Target, a C-type lysozyme inhibitor domain-containing protein from Chromobacterium: MKNKLLLPLALLPVLAWADCGAGAKTVFACTTKAGKKVELCDAGKTIRYAFGKPGAPEIALSVERKRASTGQWTGVGSPSYTVNVPNGDTVYTVFWGVDRNVESLPVEAGVHVYVKEKWAATVYCSGKKPILQEMEDIKLPAEVI

Starting minibinder, 78 residues: MSDEEIIKKIKKLLDEIDKDPNNEEKQEEAEKELDKLGKKHGKTKPFKGLFPPVYHVLKFNKHLDDEDFLKVILKILE

Folding the sequences together gives this model.
């Protein structure tokens, strides 16, 4: 018998990233079309952003609340909400919106990535997985447009 | 150009940007058309360097008729 036995890797259940934990509120969460997770937490003094595979984030940020900002588009047309999380020259904009002008009321949500104020990438939430959105009326500095 | 012609061009550019978000030429062209429309309506505020937040508001409202879409644009440019 010359075959090497490969130890089976323990098949761990796909661990949800820890939710925001005690003392923090989940204000956005989704699974992307590529199967990665986006999570935005309000921890009071800080806003936390994480992106990546469950249990192995590629990006994990904690910024002072005053450095984050929010877009609250209501009153005219379709509603949309954003939270902007800066990291040096990069800004991660978590977004959620619904098109009220289409009967099916389609939702679009995800994260835009801006590098040096240029749109570099967009990651969309899967339309087949639950999207948690609690960014409406979040108390953050208003984004400047 | 009439407001309707400018708005039609903006909506077409938004569709092109949605397909290719990294296309800086199309982003700049859309910004120029938005500035043109704002100037026609007495706005002097320039765009900030965060065009994609503006893009989201416009994208979610592009199915409005031209009059209401113009209101959205002018609110952005306040």

The site spanned target strands and loops. Binder helix 3 lay across it, touching target Trp73, Ser78, His112 and Tyr114. The binder loop carrying Pro21 reached target Trp119, and helix 4 met target Trp73 and Val76. All structures and binding outcomes here were predicted, not measured. Each mutant carried substitutions in the binder and was compared with the template, the best design so far.

The first mutant combined p.His56Phe and p.Leu64Ser. His56, in helix 3, had rested against target Phe95 and hydrogen-bonded to His112, while loop residue Leu64 touched target Asn101. The mutant outperformed the starting design in silico and became the template. Phe56 packed against target His112 and Tyr114, and Ser64 only grazed Asn101. A nonpolar ring may have suited this aromatic patch, although neither substitution was tested alone.

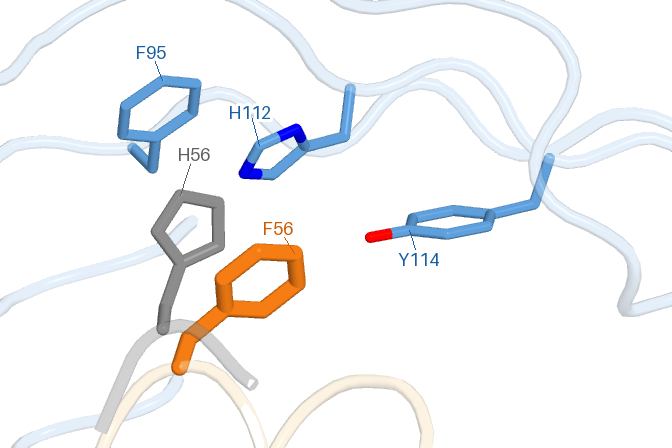
p.His56Phe with target Phe95, His112 and Tyr114 (old side chain gray, new orange, target residues blue). Each close-up shows one of several predicted models, with close polar atoms joined by dashes; the discussion ignores those that don't recur across predictions.

The substitution p.His63Tyr replaced a loop histidine that hydrogen-bonded to target Asp99 and leaned on Val102. It underperformed in silico. Tyr63 merely brushed target Asn101, suggesting that the longer side chain could not reproduce the bond to the carboxylate. Among other shifts, binder Lys59 lost its salt bridge to target Glu108.

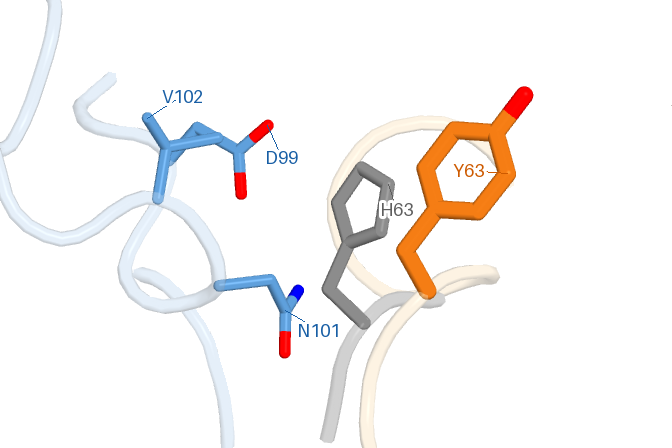
p.His63Tyr with target Asp99, Asn101 and Val102.

In helix 3, p.Phe56His and p.Val57Pro changed the ring on target His112 and Tyr114 and the valine on target Trp73. This mutant underperformed by a wide margin, and no reliable binding pose emerged. Histidine had been tolerated in the starting design, so the likelier cause was proline, which lacks the amide hydrogen needed within a helix.

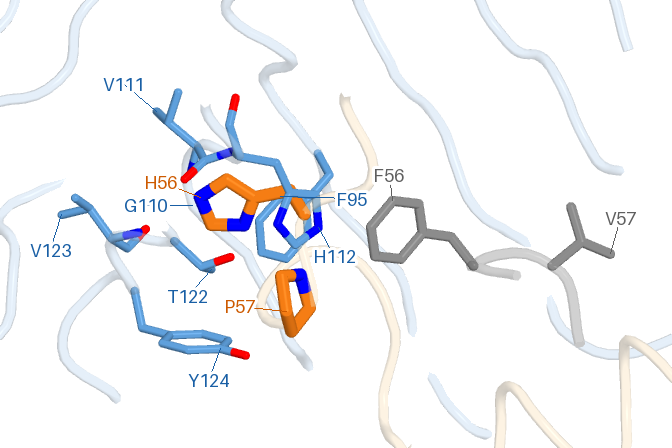
p.Phe56His and p.Val57Pro, overlaid on the template pose, with target Phe95, His112 and Tyr124.

Next, p.Pro21Val was paired with p.Asn61Thr. Pro21 had touched target Trp119, while Asn61 in helix 3 lay against target Gly77 and Ser78, hydrogen-bonding to the latter's backbone. The pair fell far below the template in silico and could not be placed with confidence. Lost loop rigidity or threonine's shorter reach may have been responsible.

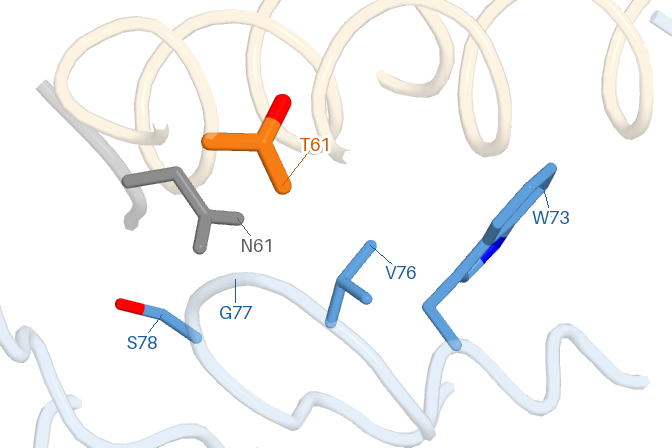
p.Asn61Thr with target Trp73, Gly77 and Ser78.

The helix 3 substitutions p.Phe51His and p.Pro53Ala altered a phenylalanine against target Tyr114 and Trp119 and a proline against target Glu143. In silico, the mutant greatly underperformed. Its pose was uncertain, perhaps because histidine was too polar for those rings or because proline had helped define the start of the helix.

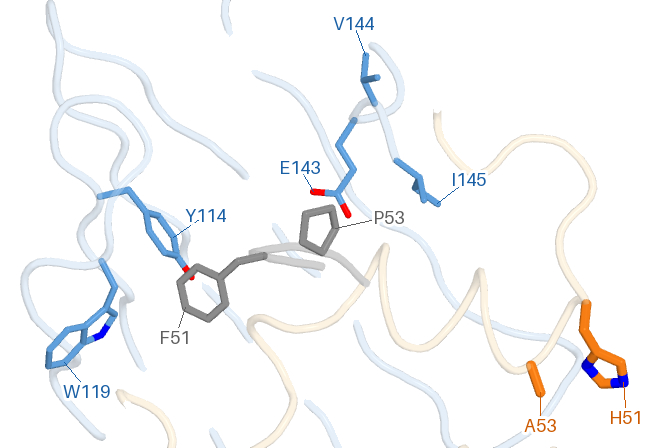
p.Phe51His and p.Pro53Ala, overlaid on the template pose, with target Tyr114, Trp119 and Glu143.

With p.Pro21Gly and p.Asn61Pro, the contacts at issue were again those to target Trp119 and the Ser78 backbone. The mutant underperformed heavily, with no dependable pose. Glycine could have loosened the loop, and proline could not donate asparagine's hydrogen bond.

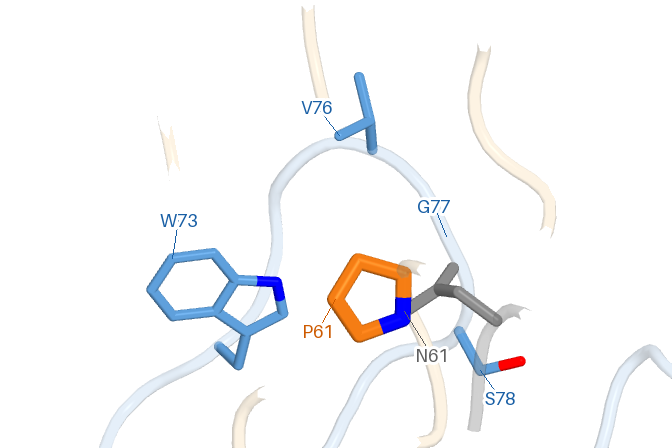
p.Asn61Pro with target Val76, Gly77 and Ser78.

Another helix 3 mutant carried p.Val57Leu and p.Phe60His. Val57 had touched target Trp73. Phe60 had packed against target Ser80, Gly97, Val98 and Glu108, with its backbone bonded to Ser78. The pair outperformed the template in silico, and both were kept. Leu57 stayed on Trp73, while His60 nestled against target Ser78, Gly97 and Val98 and hydrogen-bonded to the backbones of Pro79 and Val98. Binder Phe56 also gained contact with target Trp119. A polar ring plausibly suited the exposed backbone, though the larger leucine may have contributed.

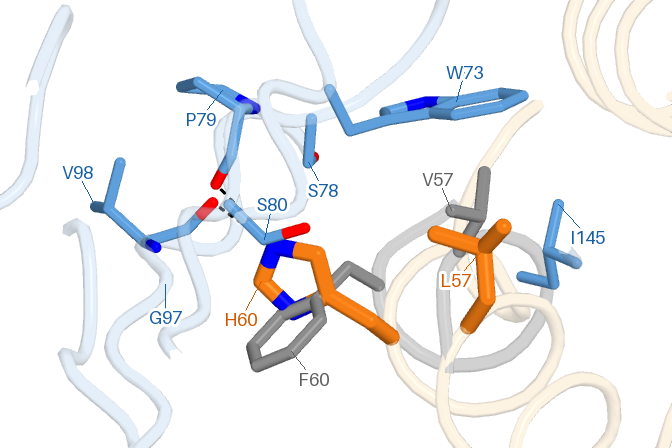
p.Val57Leu and p.Phe60His with target Trp73, Ser78, Pro79 and Val98.

The substitutions p.Leu50Ile and p.Pro53Gln fell just before and within helix 3, where neither residue consistently touched the target in this template. The mutant underperformed sharply in silico and lacked a trustworthy pose. Contacts did not explain this; the binder's local shape may have changed.

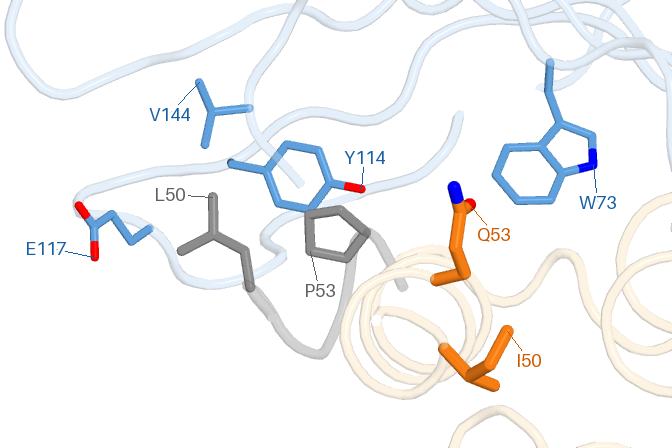
p.Leu50Ile and p.Pro53Gln, overlaid on the template pose, with target Trp73, Tyr114 and Glu117.

Then p.Asn61Asp was combined with p.Lys75Phe. Asn61 had bonded to the target Ser78 backbone, while Lys75 in helix 4 lay along target Trp73 and Val76 and bonded to the Thr74 backbone. This mutant fared far worse than the template in silico. It adopted a different pose, with Phe75 on target Trp119, Thr122 and Tyr124, and Asp61 skimming target Tyr114 and Trp119. Both substitutions removed hydrogen-bond donors that may have held the earlier orientation.

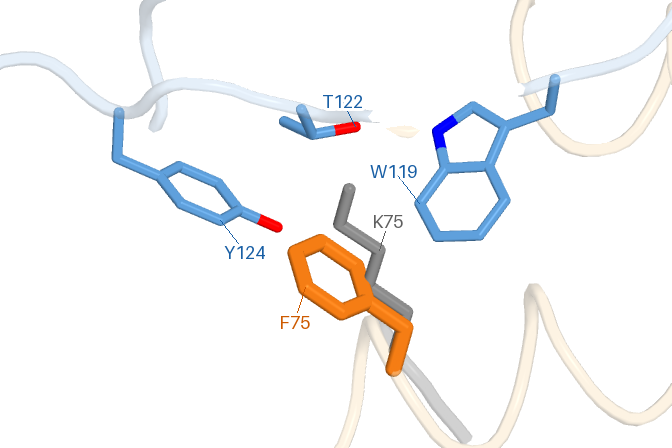
p.Lys75Phe, with the old binder overlaid on the mutant's pose, beside target Trp119, Thr122 and Tyr124.

On its own, p.Ile76Leu changed a helix 4 residue resting on target Trp73. It outperformed the template in silico and was carried forward. Leu76 kept that contact and also reached target Ile145, probably because branching farther from the backbone fitted this hydrophobic surface better. Elsewhere, binder His60 gained a hydrogen bond to the target Ser78 backbone, and binder Asp68 a salt bridge to target Arg100.

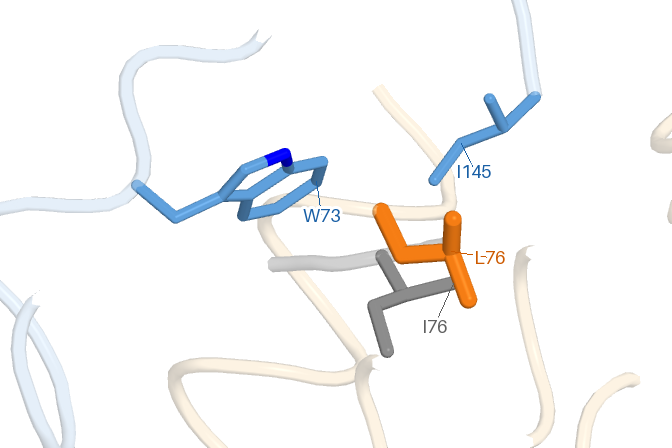
p.Ile76Leu with target Trp73 and Ile145.

The loop substitution p.Asn22Tyr replaced a residue that touched target Lys118 and Trp119 and hydrogen-bonded to the Trp119 backbone. It underperformed severely, leaving the pose unresolved. Tyrosine was probably too bulky to sit where the compact amide met the strand.

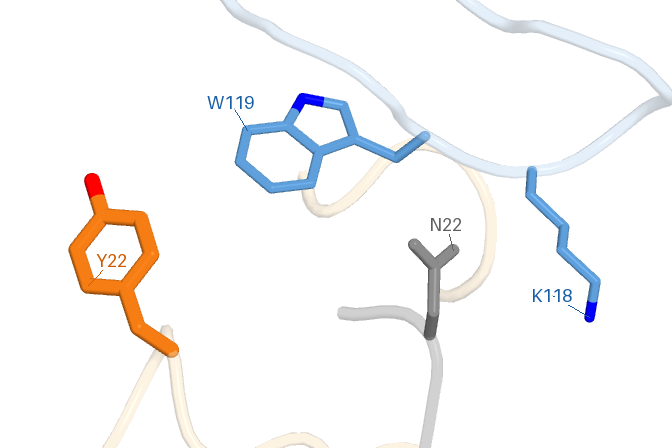
p.Asn22Tyr, overlaid on the template pose, with target Lys118 and Trp119.

Together, p.His60Tyr and p.Asp68Lys replaced the histidine bonded to the backbones of target Ser78, Pro79 and Val98 and the helix 4 aspartate paired with target Arg100. The template far outperformed this mutant in silico. No credible pose was found. Tyrosine may have crowded the site, or lysine may have been repelled by the arginine.

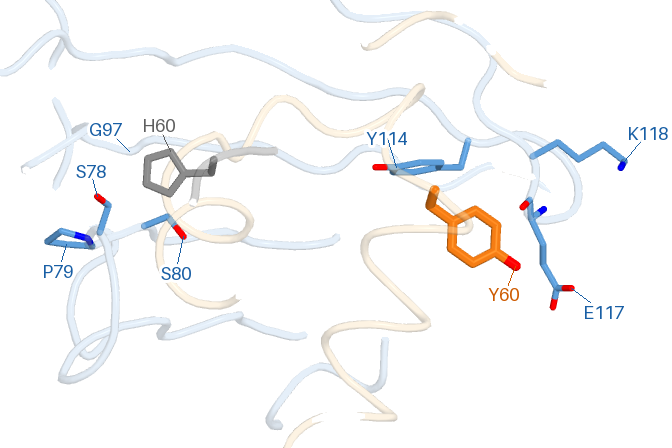
p.His60Tyr, overlaid on the template pose, with target Ser78, Pro79 and Gly97.

Early in helix 3, p.Pro52Asp exchanged a proline lying against target Tyr114. The mutant underperformed markedly in silico and had no well-defined placement. A carboxylate was presumably a poor replacement for a rigid, nonpolar ring beside tyrosine.

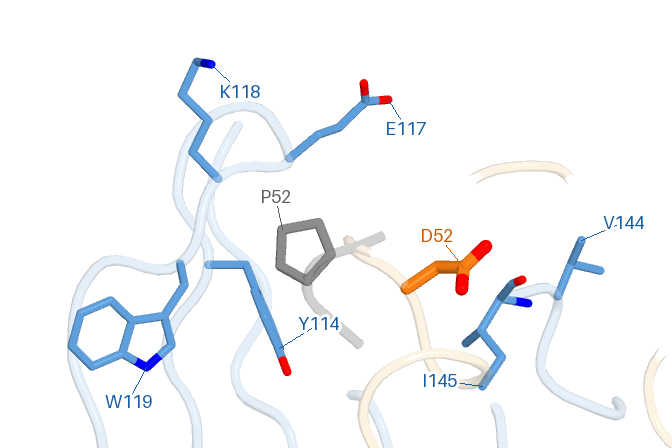
p.Pro52Asp, overlaid on the template pose, with target Tyr114, Glu117 and Trp119.

The pair p.Pro53Asn and p.His60Pro changed a proline that now touched target Tyr114 and Ile145, and the histidine bonded to target Ser78, Pro79 and Val98. It greatly underperformed in silico. The pose shifted: Asn53 made only glancing contacts, while Pro60 touched target Ser78 and bonded through its backbone to Asn101. Binder His63, Asp68 and Lys75 lost their respective links to target Asp99, Arg100 and Trp73. Proline may have distorted the helix besides removing histidine's bonds, though its effect was not isolated.

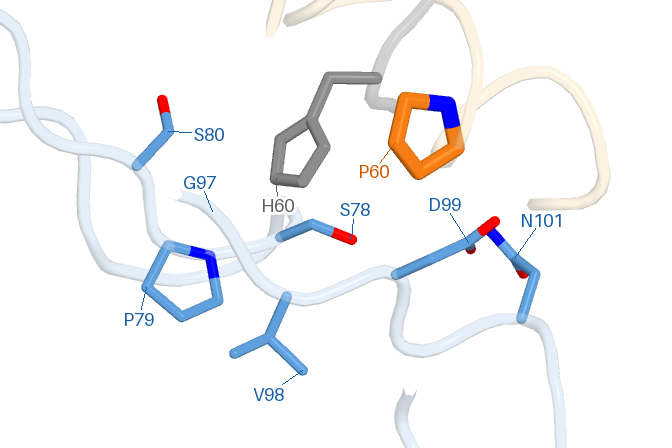
p.His60Pro with target Ser78, Pro79, Val98 and Asn101.

The substitutions p.Pro21Asn and p.Val72Leu affected the loop contact with target Trp119 and a helix 4 contact with target Val76. The mutant lagged far behind the template in silico, with no convincing pose. As in the other Pro21 mutants, losing the ring may have mattered, but so might leucine's extra bulk.

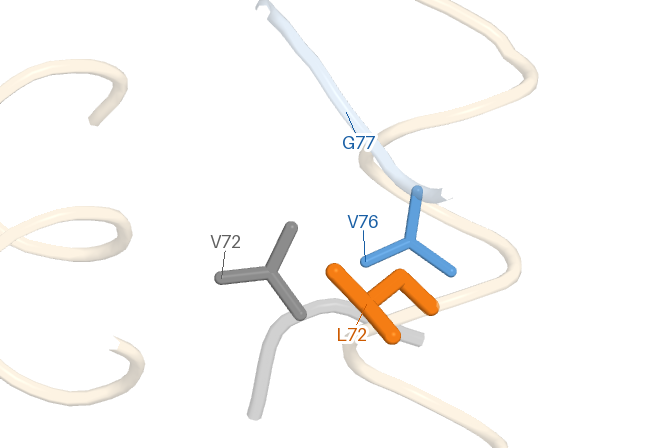
p.Val72Leu, overlaid on the template pose, with target Val76 and Gly77.

With p.Phe56Gln and p.Asn61Leu, helix 3 exchanged its ring against target His112, Tyr114 and Trp119 and its amide bonded to the target Ser78 backbone. The mutant underperformed by a large margin and could not be positioned reliably. A polar group on the aromatic patch and a nonpolar one beside exposed backbone were both plausible mismatches.

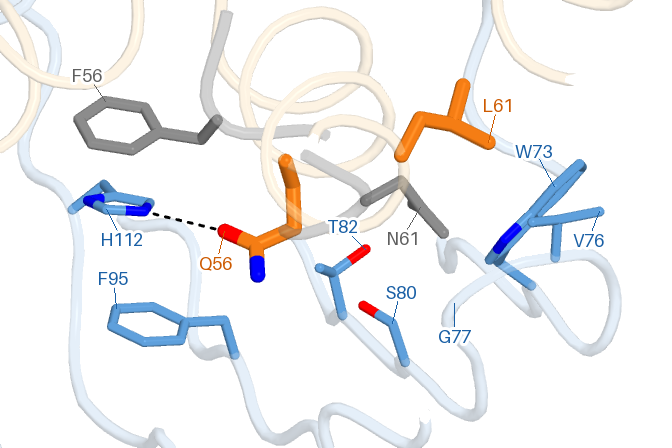
p.Phe56Gln and p.Asn61Leu with target Trp73, Gly77, Phe95 and His112.

The best design carried p.His56Phe, p.Val57Leu, p.Phe60His, p.Leu64Ser and p.Ile76Leu. It far outperformed the starting design in silico, and its interface was predicted with confidence.

Final sequence: MSDEEIIKKIKKLLDEIDKDPNNEEKQEEAEKELDKLGKKHGKTKPFKGLFPPVYFLLKHNKHSDDEDFLKVILKLLE

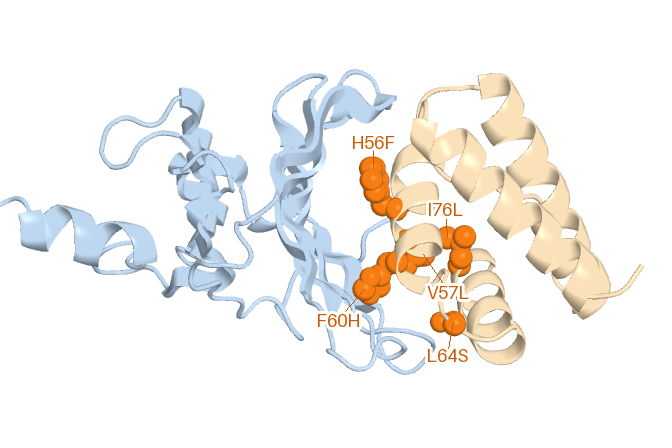
The final complex, with the target pale blue, the binder pale orange and side chains differing from the start as orange spheres.

Overall, the predictions favored nonpolar side chains on the target's aromatic patches. Binder Pro21, Pro52 and Phe56 covered the region of target Tyr114 and Trp119, while binder Leu57 and Leu76 met target Trp73. Along exposed target backbone, they favored hydrogen-bond donors: binder Asn22, His60, Asn61 and Lys75. Binder His63 and Asp68 complemented target Asp99 and Arg100.

They disfavored tyrosine at binder position 22 or 63 and aspartate at 52, each tested alone. Less certainly, because the substitutions came in pairs, they also disfavored new prolines within helix 3, polar replacements for binder Phe51 or Phe56, charge reversal at position 68, and loss of binder Pro21, Pro53 or Asn61.